# Side-chain swaps in a minibinder for a grass glutathione transferase

The target was a glutathione transferase from the grass family, Poaceae.

Target sequence: IGAFDSPFSHRAEVALRLKGVPYELILEELHNKSELLLTSNPVHKKVPCSKPFWLAMWTDGEAQKGFMKEIKENFALLEAQLEGKRFFGGDTIGLVDIAACGFAHWLTVCEEVSGVTLVTAKEFPRLCRWAKEYASDEKVRACLPDRAQMLAHFTANKEMFMAMAKSMLPK

Starting binder: SLNRMVDRAAEYAYLNSKSLTEFYKIFHGRTEQILEDNGASPEEREDVSDHMHDVFMEYMSKIFHEQN

Folding the sequences together gives this model.
């Protein structure tokens, strides 16, 4: 079973292990649950925030500051949703937790490689606690890629990631 | 739609590349050509940019597993 270097592959694998349903239905449900959790605030529509996260991680200067502000606004909304909850799904991992998985295991690798700090326990204590508990769950942990392999992969491709991020900026 | 053309550009880039960097170079270049050839509006370019990012993430995972 795969040690994947991408949250997208991890989401599919975990959802299949936990739900046992067709992949297409899993992706549709993950998208709907993610939107539902985050649409209690109109800003939540920006939370399939793979692009703002990527741009915050791999750009620099004033552009980076804008993307960091945008992604941190989304983190604040996620932080608020974790009040009184162990997981976004309540006492157990639900589909929304799986949809948010990139902010758990992958985030700290990206921060280490890029030198950018997005999430601290000072600013987002519940999200940091959530990330540790998600990554420590027995079923989830079996699907997580090896951290050292991820560090090597992201380090090897850092310059290309930065070039890609710059190409996505408005001209 | 432009996003369908982008999907085909990614498939082409994947079949004609041996590394993630090579994949990105081909994918990006063909996506820019699609946008130019179709006179894409600023809104369409933003939609394509979002889609291109999602597609890149899928192929990054695929290429990583093939090389490891």

All structures and effects on binding described here were computed, not measured.

## Trial 1: E46D

The binder's E46, on helix 3, formed a salt bridge with the target's K51. Shortening it to aspartate left predicted affinity about the same, and the swap was not kept. D46 had no steady target contact, which suggests that the bridge contributed little.

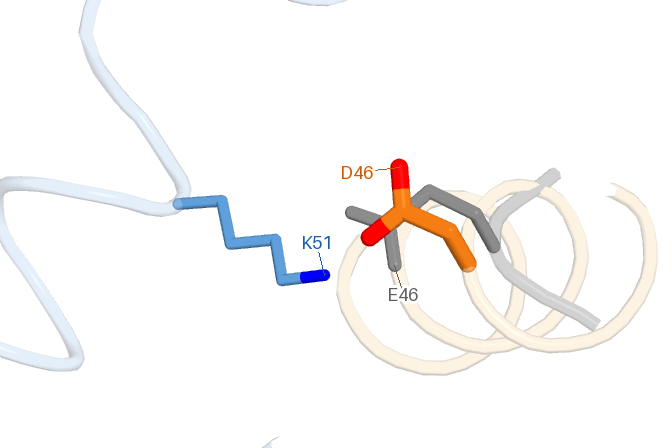
E46D near the target's K51, with the old side chain gray, the new one orange and target residues blue. Here and below, any dashes link polar atoms that lie close in one sampled model; the text counts only contacts that most of the models share.

## Trial 2: L20F

L20, on the binder's helix 2, rested against the target's M160. Phenylalanine here was predicted to impair binding and was dropped. The variant could not be placed reliably on the target, perhaps because the rigid ring needed more room than leucine.

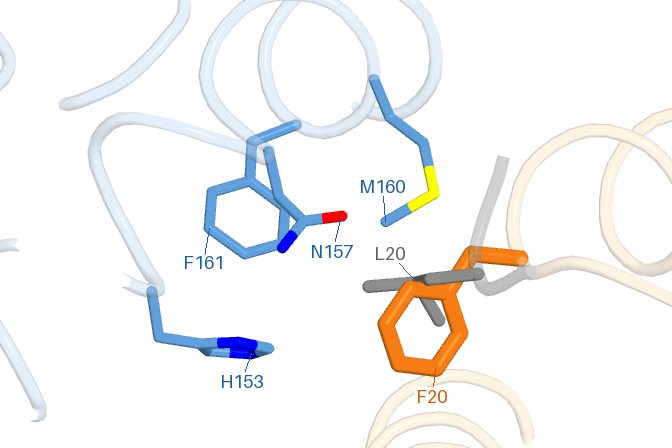
L20F with the target's H153, N157, M160 and F161.

## Trial 3: T21V/M60Q

The binder's T21, on helix 2, grazed the target's N157 and M160, while its M60, on helix 3, lay against the target's W54 and F161. Predicted affinity rose, and this became the working design. V21 still made only glancing contact. Q60 left W54, stayed against F161 and hydrogen-bonded to the target's H153. That bond may have helped, but neither swap was tested alone.

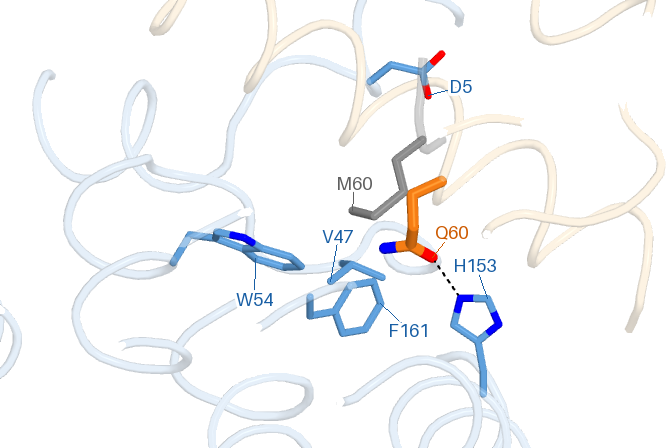
M60Q with the target's D5, V47, W54, H153 and F161.

## Trial 4: F64E

F64, late in the binder's helix 3, nestled against the target's P145, Q149, M150 and H153. With glutamate, predicted binding was far weaker, so phenylalanine stayed. No dependable binding arrangement emerged. The swap probably removed useful nonpolar surface and introduced a charge that was costly to bury.

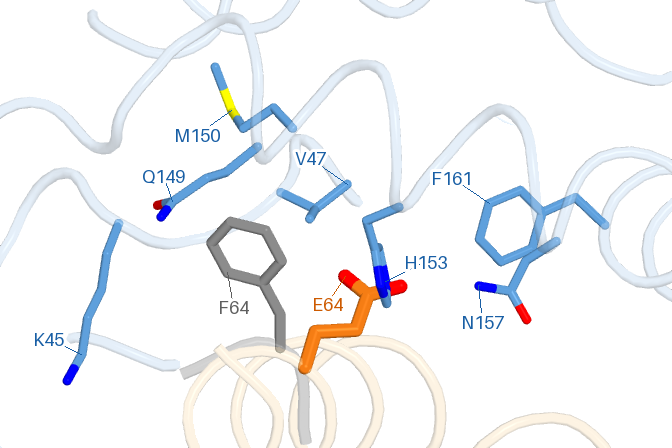
F64E, laid onto the earlier design's pose, with the target's K45, V47, Q149, M150, H153, N157 and F161.

## Trial 5: H53Q/N68Q

The binder's H53, on helix 3, hydrogen-bonded to the backbone of the target's C49, S50 and K51, and pressed against those residues, W54 and M168. Its terminal N68 touched the target's Q149. The pair of swaps was predicted to diminish binding sharply and was discarded. The variant's placement was uncertain. Losing the flat ring at 53 is a plausible cause, though N68Q may have contributed.

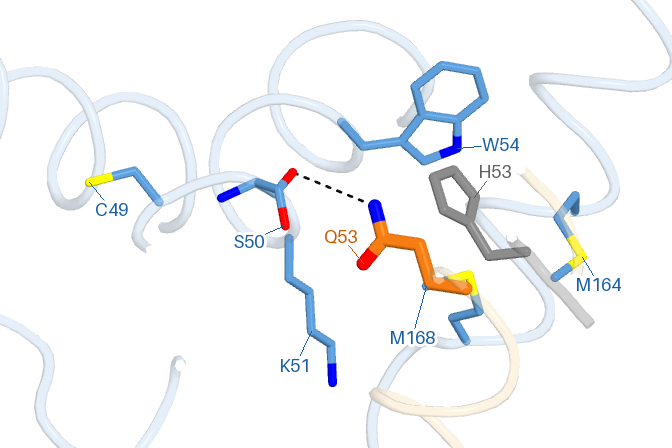
H53Q with the target's C49, S50, K51, W54, M164 and M168.

## Trial 6: F56L/N68E

F56, on the binder's helix 3, sat among the target's W54, M160, F161 and M164, and the binder's N68 met the target's Q149. Predicted affinity fell steeply, and neither swap was retained. The complex could not be modelled with confidence. Leucine may have underfilled this hydrophobic patch, but its effect could not be separated from that of the new charge at 68.

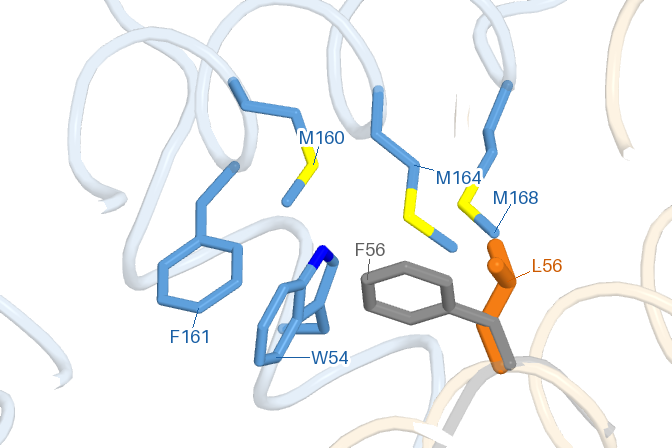
F56L, laid onto the earlier design's pose, with the target's W54, M160, F161, M164 and M168.

## Trial 7: M57F

The binder's M57, on helix 3, leaned on the target's C49 and W54. Phenylalanine was predicted to impair binding severely, and methionine remained. No convincing pose was found. A flexible methionine can bend around a neighboring tryptophan, whereas a broad ring may not have fitted.

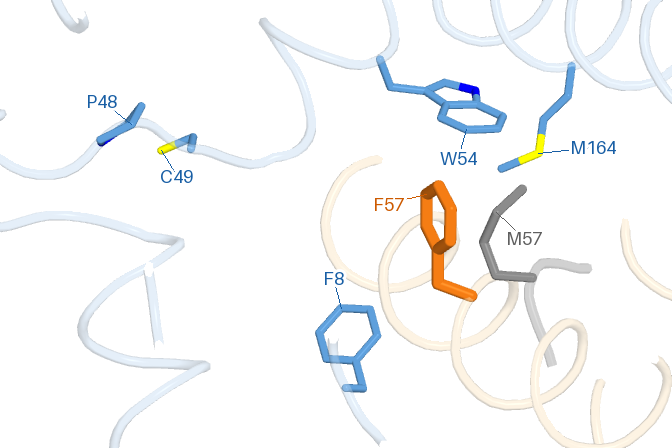
M57F with the target's F8, P48, C49, W54 and M164.

## Trial 8: L20V

In the working design, L20 touched the target's N157, M160 and F161. Valine made little difference to predicted binding and was not adopted. It kept N157 and M160 but fell short of F161, so a smaller aliphatic group apparently sufficed.

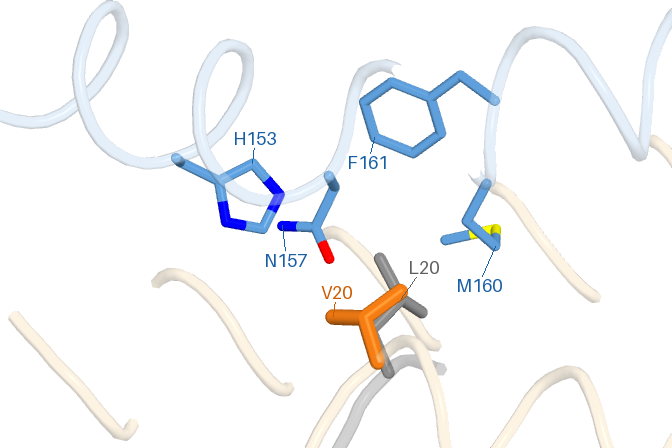
L20V with the target's H153, N157, M160 and F161.

## Trial 9: E46D

The binder's E46 now only brushed the target's K51. This time aspartate was predicted to boost binding, and it joined the working design. D46 again had no steady partner, and the binder's H53 lost its hydrogen bonds to the backbone of the target's C49 and K51. These contacts did not explain the gain, but the contrast with trial 1 suggests that a swap's effect can depend on the surrounding sequence.

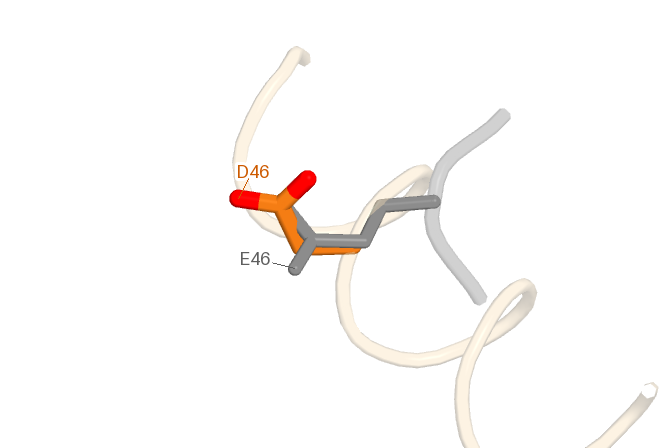
E46D, with no target residue close enough to be drawn.

## Trial 10: H53F

At this stage the binder's H53 lay against the target's S50, K51, W54 and M168. Predicted affinity increased with phenylalanine, which was carried forward. F53 preserved those contacts and also reached the target's C49. A nonpolar ring probably suited the tryptophan, the methionine and the hydrocarbon stem of the lysine better than the polar imidazole did.

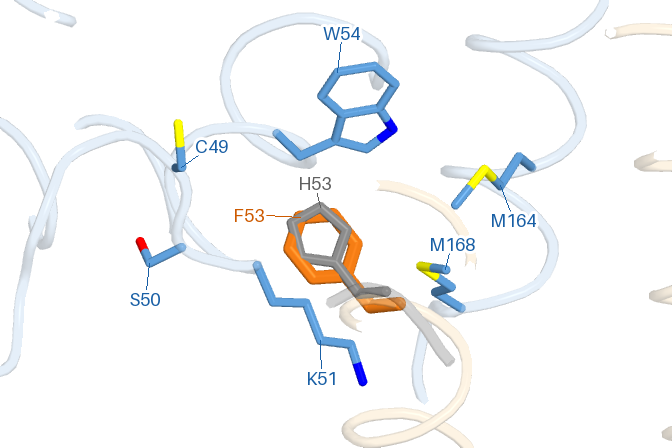
H53F with the target's C49, S50, K51, W54, M164 and M168.

## Trial 11: V21Q

The binder's V21 rested on the target's M160. Predicted binding was essentially unchanged with glutamine, so valine stayed. Q21 kept that contact and hydrogen-bonded to the backbone of the target's A156. The new bond may merely have replaced bonds to water.

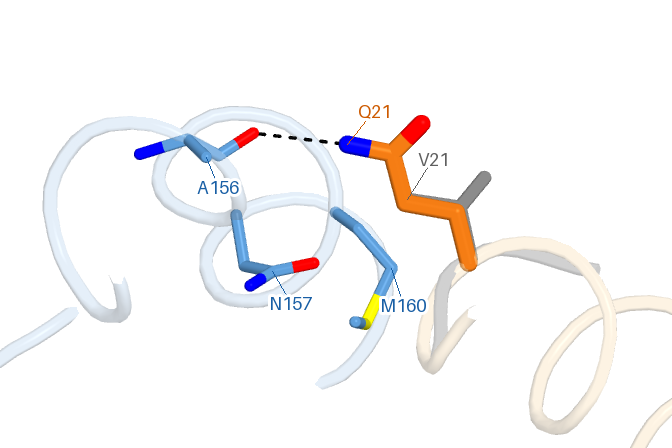
V21Q with the target's A156, N157 and M160.

## Trial 12: S49G

S49, on the binder's helix 3, hydrogen-bonded to the target's K51. Glycine left predicted affinity roughly level and was set aside. The bond disappeared, the binder shifted, and its F53 gained contact with the target's M164. Either the bond mattered little or the new packing compensated.

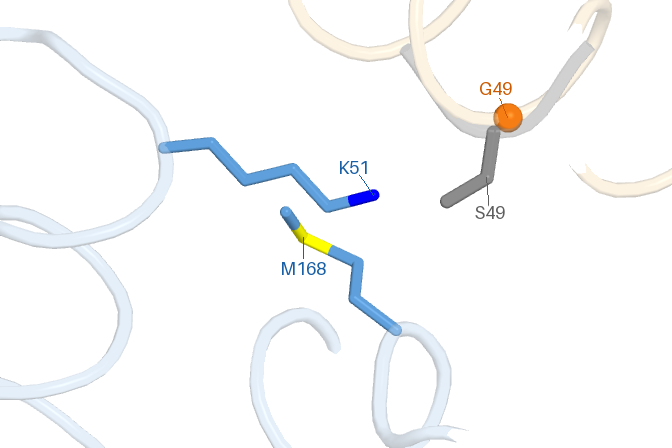
S49G with the target's K51 and M168.

## Trial 13: L20R

The binder's L20 still lay against the target's N157, M160 and F161. Predicted affinity decreased greatly with arginine, and the swap was rejected. R20 touched the target's H153 instead, and the binder moved. Although its Y24 gained backbone hydrogen bonds to the target's A163 and M164, the binder's F53, F56 and Q60 lost their links to the target's C49, W54 and H153, respectively. A long, charged chain seemed ill suited to a spot that accepted leucine and valine.

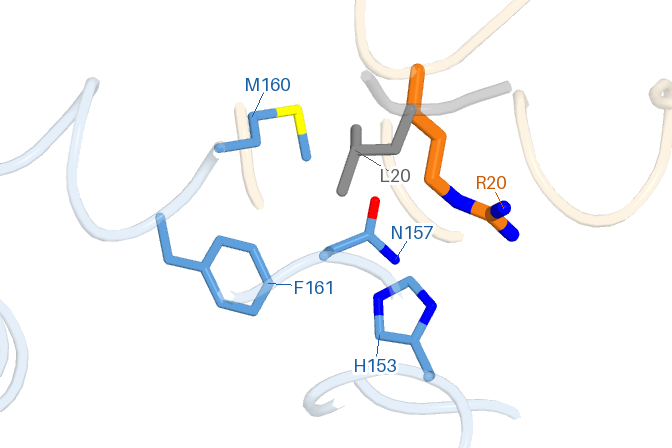
L20R with the target's H153, N157, M160 and F161.

## Trial 14: Y24W

Y24, on the binder's helix 2, covered the target's M160 and M164. With tryptophan, predicted binding was about as strong as before, and tyrosine was retained. W24 extended to the target's M168, while the binder's F56 lost touch with the target's W54. The gain and loss may have cancelled.

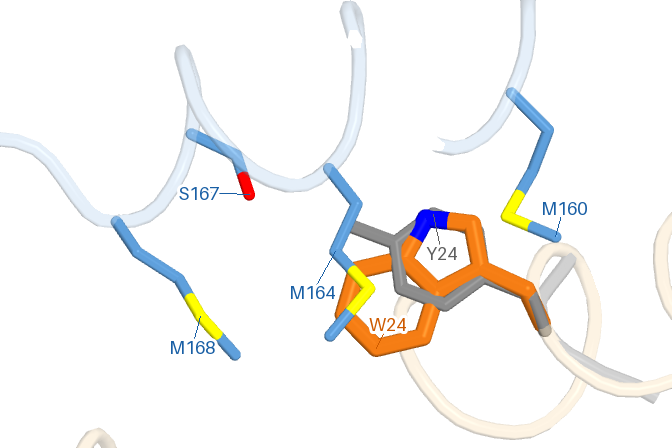
Y24W with the target's M160, M164, S167 and M168.

## Trial 15: E58Q

E58, on the binder's helix 3, had no lasting contact with the target. Glutamine had no clear effect on predicted affinity and was not kept. Q58 likewise found no partner, so the charge here probably mattered little.

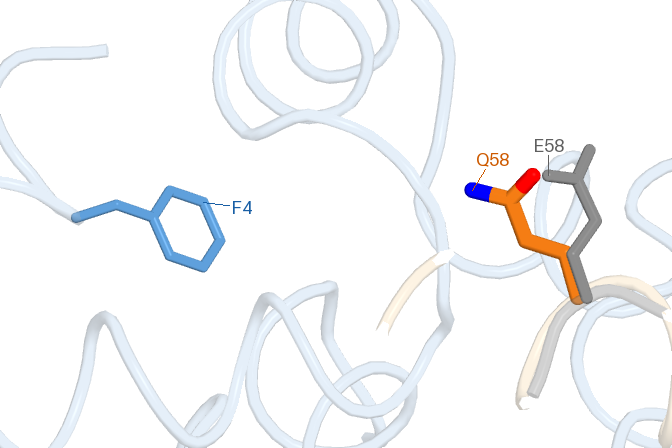
E58Q with the target's F4.

## Trial 16: F56Y

The binder's F56 occupied the patch formed by the target's W54, M160, F161 and M164. Adding a hydroxyl was predicted to diminish binding drastically, and phenylalanine stayed. The variant had no trustworthy pose. The hydroxyl may have lacked both room and a hydrogen-bond partner among these nonpolar side chains.

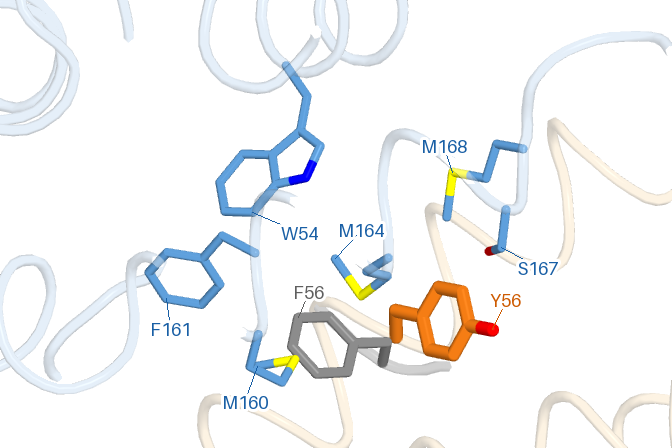
F56Y with the target's W54, M160, F161, M164, S167 and M168.

## Trial 17: F64Y

The binder's F64 lay against the target's P145, Q149, M150 and H153. Predicted binding was much weaker with tyrosine, which was not adopted. Y64 kept H153 but traded the other partners for the target's F4 and D5. The binder's L20 also lost the target's N157 and F161, and its N68 lost the target's Q149. As with glutamate, a polar tip seemed poorly tolerated in the original site.

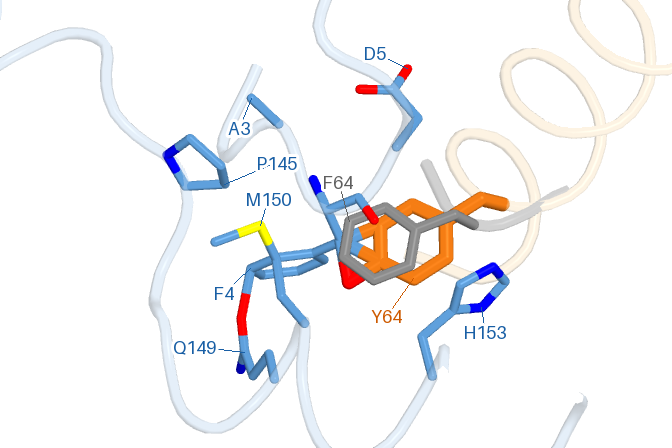
F64Y with the target's A3, F4, D5, P145, Q149, M150 and H153.

## The final design

The best design carried T21V/E46D/H53F/M60Q. Its predicted binding was far stronger than that of the starting binder, and its interface was modelled with confidence.

Final binder: SLNRMVDRAAEYAYLNSKSLVEFYKIFHGRTEQILEDNGASPEERDDVSDHMFDVFMEYQSKIFHEQN

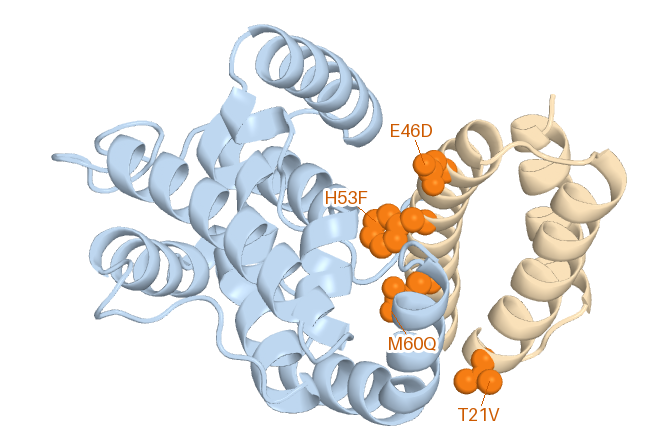
The final complex, with the target pale blue, the binder pale orange and side chains that differ from the start as orange spheres.

## What this target wants from a binder

The predictions favored a largely nonpolar face on the binder's helix 3. Phenylalanine served best at 53, against the target's C49 to K51, W54 and M168; at 56, among its W54, M160, F161 and M164; and at 64, against its P145, Q149, M150 and H153. Flexible methionine suited binder position 57, beside the target's W54. Glutamine at 60 offered a hydrogen bond to the target's H153, though it was tested only alongside valine at 21.

On helix 2, the predictions favored leucine or valine at 20 and accepted tyrosine or tryptophan at 24, both positions lying over the target's M160. Binder positions 21, 49 and 58 tolerated the swaps tried, and aspartate at 46 helped only in the later sequence. The salt bridge from the binder's D50 to the target's K51 remained untested.

The predictions argued against phenylalanine at 20 or 57, arginine at 20, glutamate at 64, and even an added hydroxyl on the ring at 56 or 64.